The target is a phage integrase SAM-like domain-containing protein from Faecalibacterium.

Target sequence: MRNRDLRPAARPNPTIQQAFERFQKYNRLKNLSQGSLDFYAAKGRSFFRFLGDTEQPIHTITEETVEDYIFYMKDQKLHDTTINTNLRMVRAFCTGVWKKAIWKSIRSD

Starting antibody Fv, with VH and VL each numbered sequentially: VH: EVQLVESGGGLVQPGGSLRLSCAASGFTFSEEWMTWVRQAPGKGLEWVSVIDDDGNTHYADSVKGRFTISRHNSKNTLFLQMNSLRAEDTAVYYCARIRRGYAMDVWGQGTTVTVSS VL: DIQMTQSPSSLSASVGDRVTITCRASQSVSRFLNWYQQKPGKAPKLLIFAASKLETGAPSRFSGSGSGTDFTLTISSLQPEDFATYYCQQSYPPYSPTFGQGTKLEIK

Structure prediction before any mutation:
Amino acid sequence: MRNRDLRPAARPNPTIQQAFERFQKYNRLKNLSQGSLDFYAAKGRSFFRFLGDTEQPIHTITEETVEDYIFYMKDQKLHDTTINTNLRMVRAFCTGVWKKAIWKSIRSD
Amino acid sequence: EVQLVESGGGLVQPGGSLRLSCAASGFTFSEEWMTWVRQAPGKGLEWVSVIDDDGNTHYADSVKGRFTISRHNSKNTLFLQMNSLRAEDTAVYYCARIRRGYAMDVWGQGTTVTVSS
Amino acid sequence: DIQMTQSPSSLSASVGDRVTITCRASQSVSRFLNWYQQKPGKAPKLLIFAASKLETGAPSRFSGSGSGTDFTLTISSLQPEDFATYYCQQSYPPYSPTFGQGTKLEIK
Repeated sequence: MRNRDLRPAARPNPTIQQAFERFQKYNRLKNLSQGSLDFYAAKGRSFFRFLGDTEQPIHTITEETVEDYIFYMKDQKLHDTTINTNLRMVRAFCTGVWKKAIWKSIRSD
Repeated sequence: EVQLVESGGGLVQPGGSLRLSCAASGFTFSEEWMTWVRQAPGKGLEWVSVIDDDGNTHYADSVKGRFTISRHNSKNTLFLQMNSLRAEDTAVYYCARIRRGYAMDVWGQGTTVTVSS
Repeated sequence: DIQMTQSPSSLSASVGDRVTITCRASQSVSRFLNWYQQKPGKAPKLLIFAASKLETGAPSRFSGSGSGTDFTLTISSLQPEDFATYYCQQSYPPYSPTFGQGTKLEIK
């Protein structure tokens, strides 16, 4: 029954991109509307353009990363509404990661 | 396969107009930023214009007020309308896709515009 | 506009040499610096994005480093197919990118 002895070796630490895919899968399971899923996808693309390398491990995103994104968006003179909607996605994504709803199986090892 | 193919270049007199097209395939065009970059004969690369996935546009000072970038997402096509053309606009014009790091990760082969009397 | 200055403007080197090309921005562009290779008669091709990240399919002998105003492209062991002109390009602001003037690499 427990062929999960190979689970840690078969499940490496997720990349930023993989974490976002799991975040969207979790959102679909929570019955978010297609409009909400599309909103997160669009704002995710904006964040990923800023990050550049999304194949890095998810733990490379820190509070400093989010602060840098805020300063970057303000430096680009984005409208406050756009900044706030981008941040809403980033905070929802980071909250899911930090509360480990997405990563529970990794921690239990 | 991701591809960009420019067309619409040609010979035009100063003060004339020309419209360039860039046909995109192999990716979801509406999700990506697109840009035009030109290269005068024997010279380096010069950014011309960008359009983001929301349709916001920006231009280099040298073309502002004369050039208009636009996109038709359902036809996977990027455009550059060039008006009041000058000799210094003579160049190969490339379209490119902008993605991670705001880098231009896919380029077309270019189309040549010659402005000459 | 942020001015990008490349050094040298041209160089000659032999197959197997280690080659270094530098790029200096007139003000900080953070890590938003990209490198392109262009061969005669061809479109540019992305090699490095975000200062140091190798683009998929680019040869591993290419590497990038730097942040802020000073950036370096390195070819660890020059190959005959590396004859090209190399451009740096800043993307900070992403709505107003600028290119360096180019570095022409000639292979002896």

All structures and binding outcomes here came from computation, and none was measured.

The first trial, VL F32W, was predicted to destabilize the complex severely. In the starting design, this CDR-L1 phenylalanine packed against F50 and Y72, aromatic residues on the target's helices. With tryptophan in its place, the antibody could no longer be placed reliably on the target. The site may fit a phenyl ring too closely to accept the larger indole. The starting design remained the template, the best design so far and the basis for the next trial.

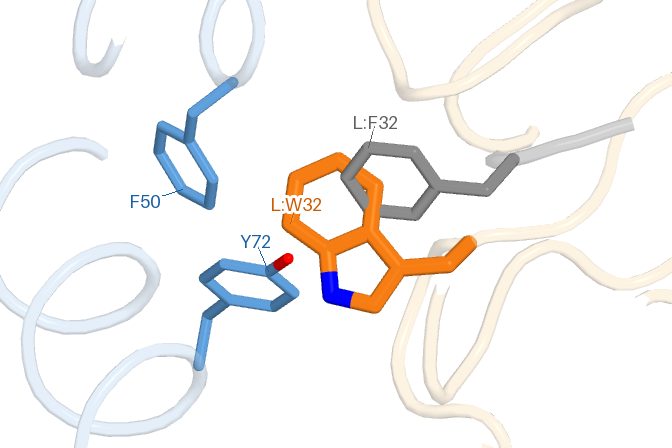
VL F32W beside target F50 and Y72, with the old side chain in gray, the new one in orange and target residues in blue. These views use one predicted model apiece and draw its polar contacts as dashes; the text follows the consensus of the predictions, so the two can differ.

VL S91D also ranked far lower and was dropped. The CDR-L3 serine had only grazed target Y72, yet the aspartate variant had no dependable binding mode. So light a contact explains little, though a charge at the edge of an aromatic patch could be costly if it loses water without finding a partner.

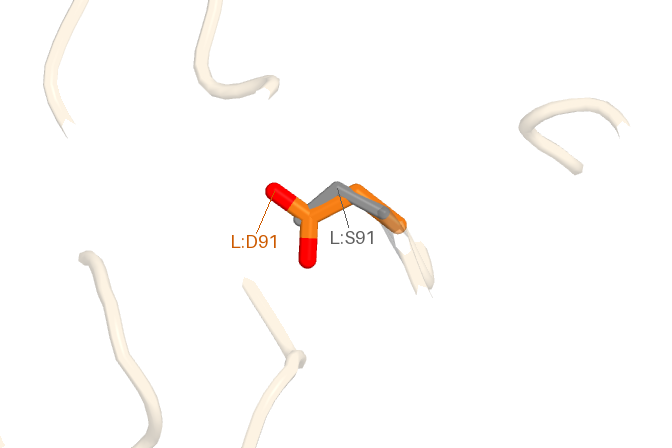
VL S91D laid onto the template's pose, with no target residue near enough to be drawn.

The pair VH D54E and VL P94I gave a better predicted binder. VH D54, in CDR-H2, had made no lasting contact, while the longer glutamate just reached target K43. In CDR-L3, isoleucine kept the proline's packing against target Y72 and Q76 and added a backbone hydrogen bond to Q76. Either change could have helped, but this trial could not separate them. Both entered the template.

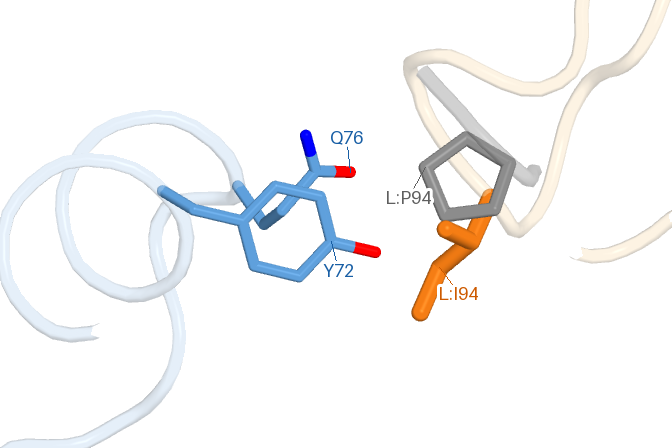
VL P94I with target Y72 and Q76.

Next door, VL P93D was predicted to be tolerated, with the ranking about unchanged. Proline and aspartate alike only brushed target Q76. Elsewhere, VH Y102 gained packing against target Y72, and VL Y92 formed backbone hydrogen bonds to target Y72 and Q76. Those additions brought no net benefit, and the template kept its proline.

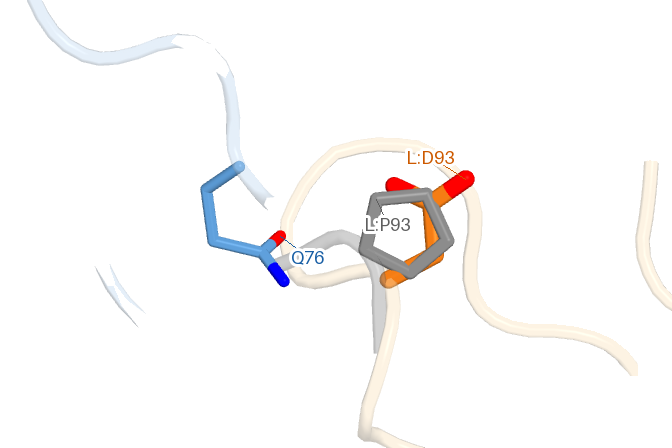
VL P93D with target Q76.

VL Y92W was expected to be a weaker binder. The CDR-L3 tyrosine had packed against target Y72 and D75 and hydrogen bonded to D75. Tryptophan preserved all of this and also reached target F71, while VH Y102 gained packing on target Y72 and VL S91 a backbone hydrogen bond to it. The contacts did not explain the decline, a reminder that touching more of the target need not mean fitting it better. Tyrosine stayed.

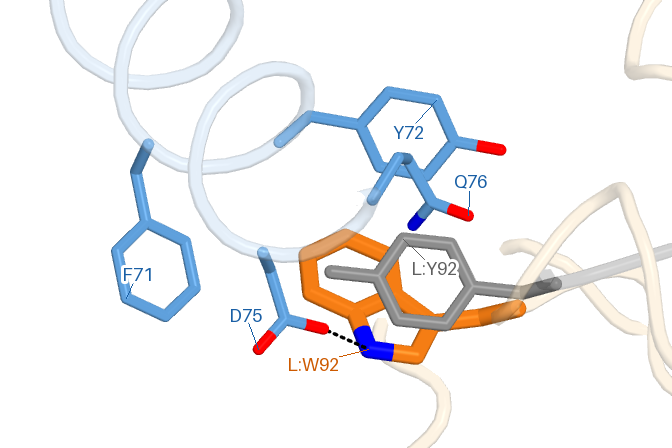
VL Y92W with target F71, Y72, D75 and Q76.

In CDR-H3, VH Y102F was predicted to be highly damaging. The tyrosine had lain against target R49, and without its hydroxyl the model found no convincing arrangement of the complex. That hydroxyl had no identified hydrogen bond to the target, so the reason was unclear. A ring with a polar tip may simply suit the surroundings of an arginine better. The template was unchanged.

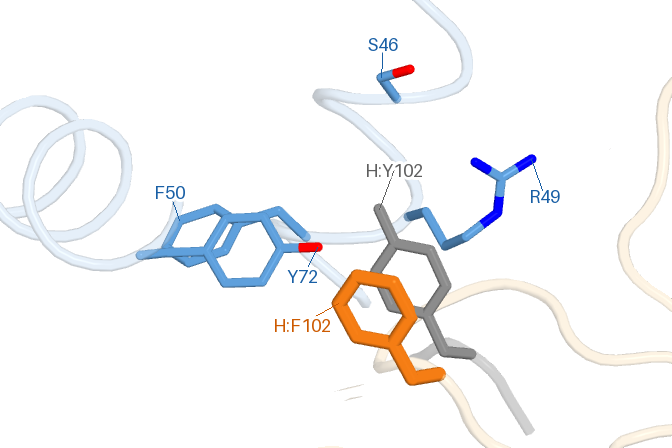
VH Y102F with target S46, R49, F50 and Y72.

Combining VH R99Q with VL I94P produced a design that ranked lower. At VH position 99, in CDR-H3, both arginine and glutamine made only glancing contact with target R49. The restored VL proline packed against target Y72 but lacked isoleucine's packing and backbone hydrogen bond with Q76. Target R49 also changed partners, losing its salt bridge to VH D53 and gaining one to VH E32. Either substitution might have been responsible, and neither was kept.

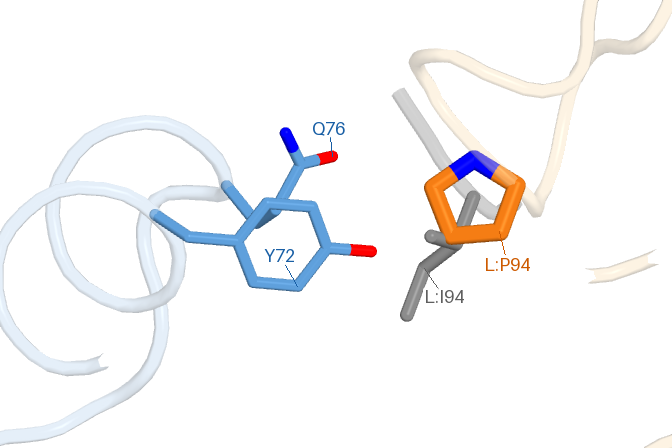
VL I94P with target Y72 and Q76.

VH E32W/Y102W was a much poorer predicted binder. In the template, E32 of CDR-H1 sat at the fringe of target R49 and Y102 packed against it. With both replaced, the predicted docking became unreliable. Bulky indoles could have crowded the arginine, and a nearby negative charge was lost as well, but the blame could not be divided. The pair was discarded.

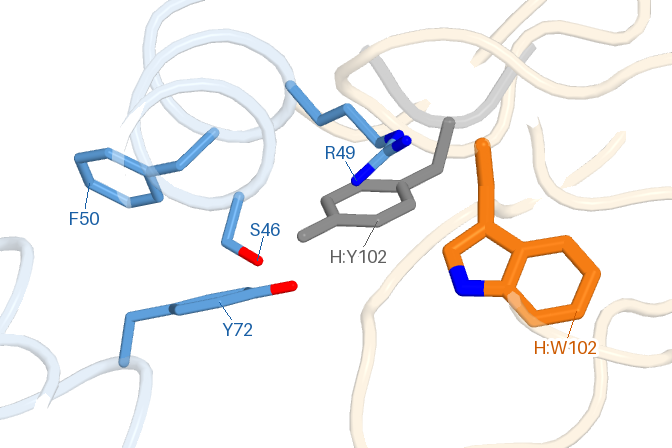
VH Y102W laid onto the template's pose, with target S46, R49, F50 and Y72.

VL P93R was predicted to stabilize the complex. Where proline had merely skimmed target Q76, arginine formed a salt bridge with target D75 and a hydrogen bond to its backbone. VL I94 lost its packing on target Y72, while VH Y102 gained packing there and VL Y92 made a backbone hydrogen bond to target Q76. Those gains had also appeared with VL P93D, to no advantage, so the long, positive side chain reaching D75 was the likelier source of the improvement. R93 joined the template.

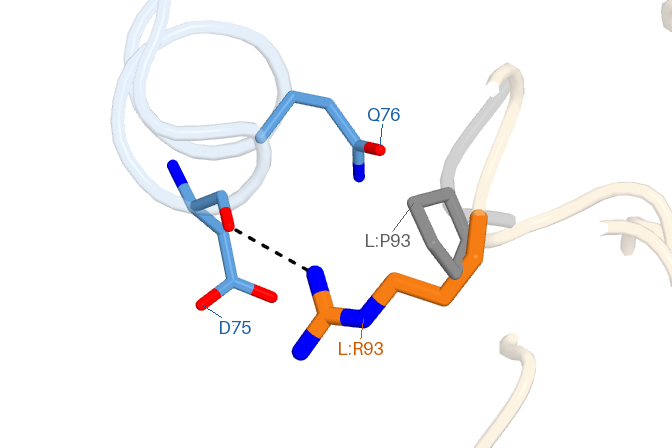
VL P93R with target D75 and Q76.

Pairing VH Y102W with VL F32S sent the design far down the ranking. VH Y102 had been packing against target R49 and Y72, and VL F32 against target F50 and Y72. The variant yielded no trustworthy structure of the complex. Enlarging one ring and removing the other probably disrupted the fit around target Y72, though their separate effects were unknown. Both original residues stayed.

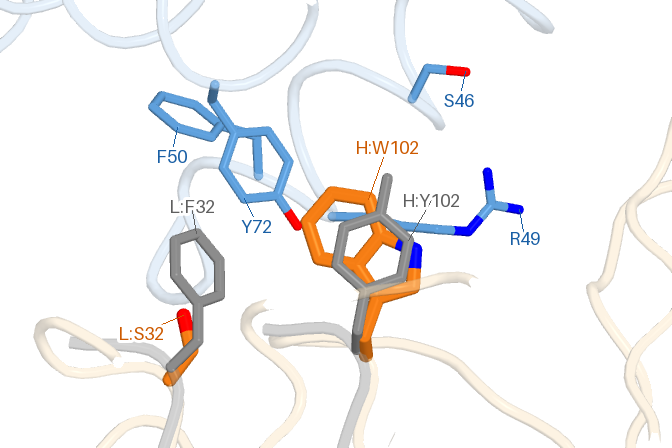
VH Y102W and VL F32S with target S46, R49, F50 and Y72.

VL F32M/R93K was expected to be a far weaker binder. Methionine still packed against target Y72 but lost F50, and the neighboring VL R31 lost its hydrogen bond to the F50 backbone. Lysine kept the salt bridge with target D75 without arginine's hydrogen bond to that residue's backbone. Each substitution preserved the broad chemistry, hydrophobic or positive, while giving up a contact that may depend on the flat shape of a phenyl or guanidinium group. They were tested only together, and the template stood.

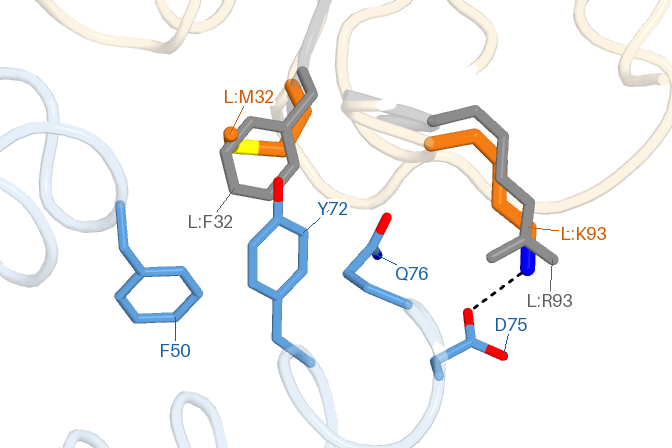
VL F32M/R93K with target F50, Y72, D75 and Q76.

VH D53N was predicted to destabilize the complex sharply. This CDR-H2 aspartate had formed salt bridges with target R45 and R49, a helical turn apart. Asparagine, similar in size but neutral, kept only a faint contact with R49, and a new backbone hydrogen bond from VL Y92 to target Y72 did not compensate. The result pointed to the negative charge as the important feature, and aspartate was retained.

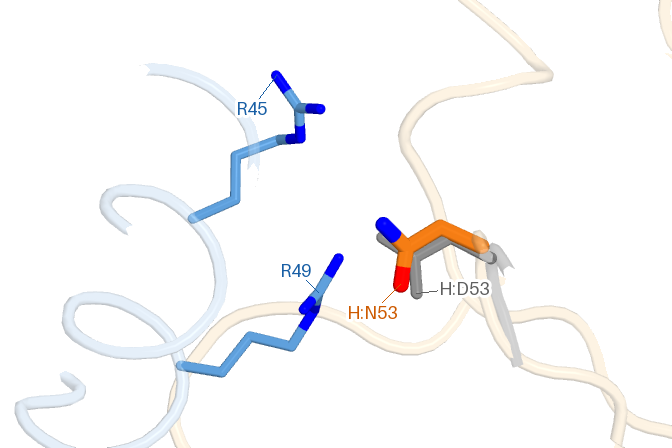
VH D53N with target R45 and R49.

On its own, VL I94P was predicted to be advantageous. With VL R93 beside it, the isoleucine had only light contact with target Y72 and Q76, and the same was true of proline. The visible difference was that R93 gained a hydrogen bond to target Q76. Proline may have held the loop in a shape that suited the arginine, which would make the best residue here dependent on its neighbor. The reversion was carried into the template.

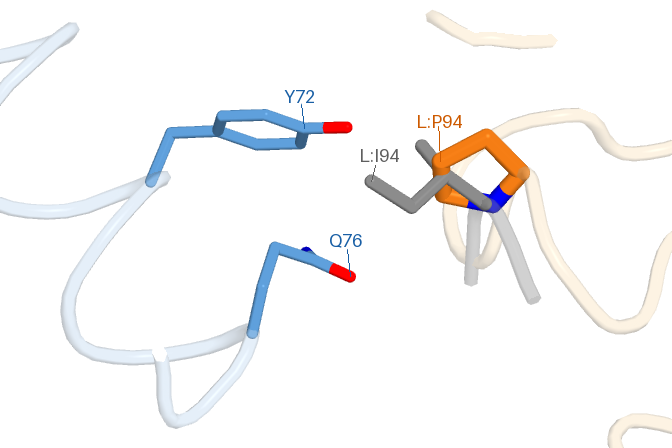
VL I94P with target Y72 and Q76.

The combination of VH R99G and VL R93W ranked far lower and was not adopted. VH R99 had been marginally in contact with target R49, whereas VL R93 had engaged both D75 and Q76 of the target. No credible pose emerged for the variant. Tryptophan cannot form the salt bridge to D75, a plausible cost, but the glycine may have contributed too.

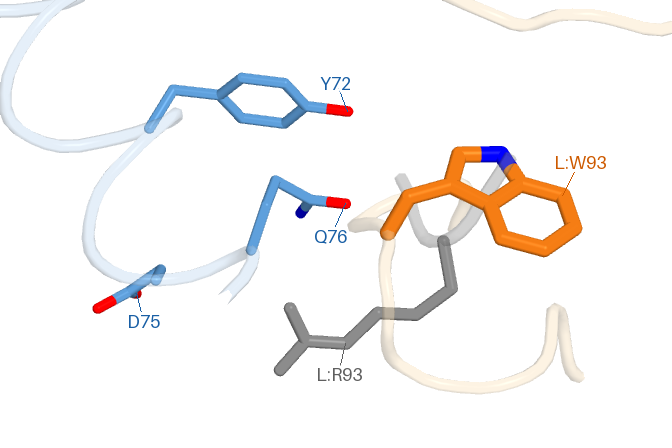
VL R93W with target Y72, D75 and Q76.

VH D53V/Y102F gave a much poorer predicted binder. Valine lost the salt bridges to target R45 and R49 and hardly reached R49, although VH E32 picked up a salt bridge to it. Phenylalanine packed against target R49 and also Y72, so this position could still make contact without the hydroxyl. The decline agreed with the earlier single substitutions at both sites, and the template stayed as it was.

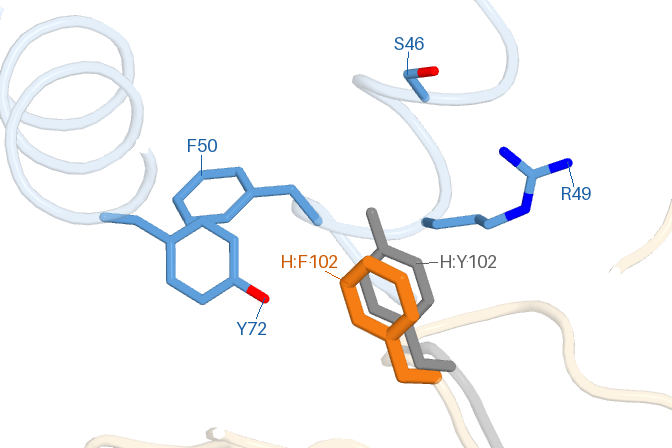
VH Y102F with target S46, R49, F50 and Y72.

VH R99G alone was predicted to be damaging, though less so than when paired with VL R93W. Neither arginine nor glycine had more than slight contact with target R49, but the salt bridge between VH D53 and R49 disappeared. The same bridge had been lost in the trial containing VH R99Q. This suggested an indirect role for R99, perhaps in organizing the loops that meet target R49. The arginine was kept.

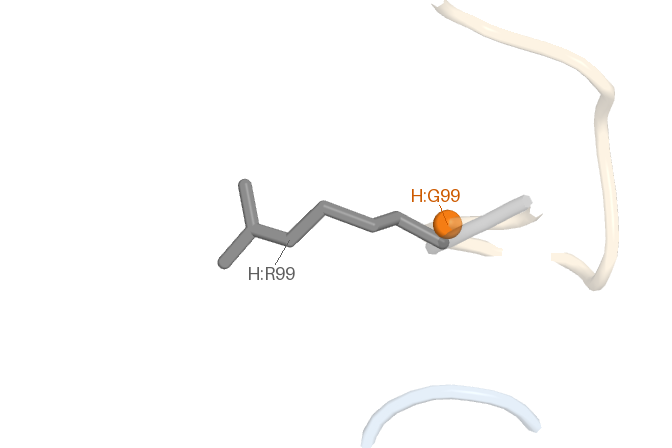
VH R99G, with no target residue close enough to be drawn.

VH D53S with VL F32L was expected to bind much more weakly. The aspartate had paired with target R45 and R49, and the phenylalanine had rested on target F50 and Y72. Once both were replaced, the position of the antibody became uncertain. Serine lacks the charge and leucine the flat ring, so either could have contributed. Neither was carried forward.

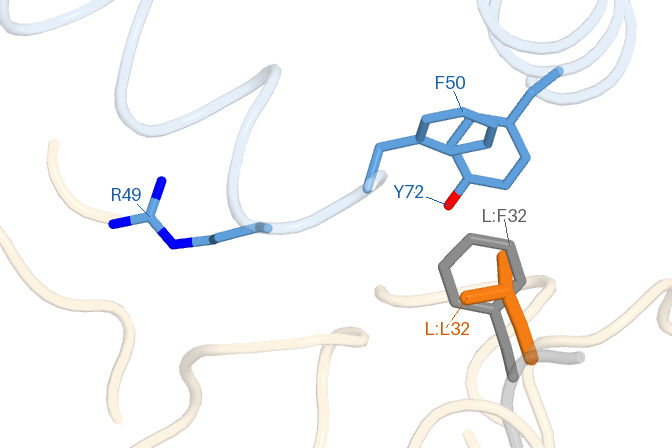
VL F32L with target R49, F50 and Y72.

The best design overall differed from the start by VH D54E and VL P93R, with VL position 94 back at proline. It ranked far higher than the starting design, and its interface was predicted with confidence. VH D54E was never tested alone, so its share remained uncertain.

Final design: VH: EVQLVESGGGLVQPGGSLRLSCAASGFTFSEEWMTWVRQAPGKGLEWVSVIDDEGNTHYADSVKGRFTISRHNSKNTLFLQMNSLRAEDTAVYYCARIRRGYAMDVWGQGTTVTVSS VL: DIQMTQSPSSLSASVGDRVTITCRASQSVSRFLNWYQQKPGKAPKLLIFAASKLETGAPSRFSGSGSGTDFTLTISSLQPEDFATYYCQQSYRPYSPTFGQGTKLEIK

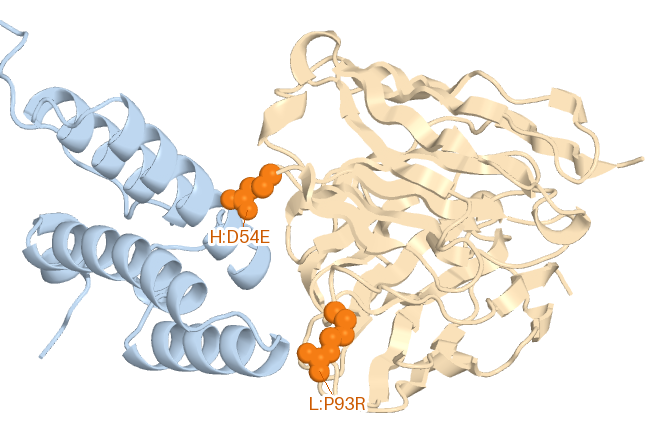
The whole final complex, with the target in pale blue, the binder in pale orange and side chains that differ from the start as orange spheres.

The predictions favored a binder that met this target with acidic residues at its arginines, closely fitted rings at its aromatic patch and a positive charge at D75. Target R45 and R49 were best served by aspartate at VH 53, with VH E31 also pairing with R45, and VH W33 and Y102 packing against R49. Target F50 and Y72 favored phenylalanine at VL 32. Around target D75 and Q76, the preferred CDR-L3 had tyrosine at 92, arginine at 93 and proline beside it at 94. Backbone hydrogen bonds, from VH G101 to target R49 and from VL R31 to the main chain of target F50 and L51, also featured in the final model, as did packing by VH R100, VL F49 and VL K53 on the target's G52–D53 loop, though none of these binder positions was varied.

The predictions argued against neutralizing VH D53, putting aspartate at VL 91, or swapping VL F32, VL Y92 or VH Y102 even for another aromatic residue. They also favored keeping VH R99 despite its minimal contact with the target. Every design with an added tryptophan ranked lower, while the clearest gain in contacts and ranking together came from an arginine long enough to reach target D75.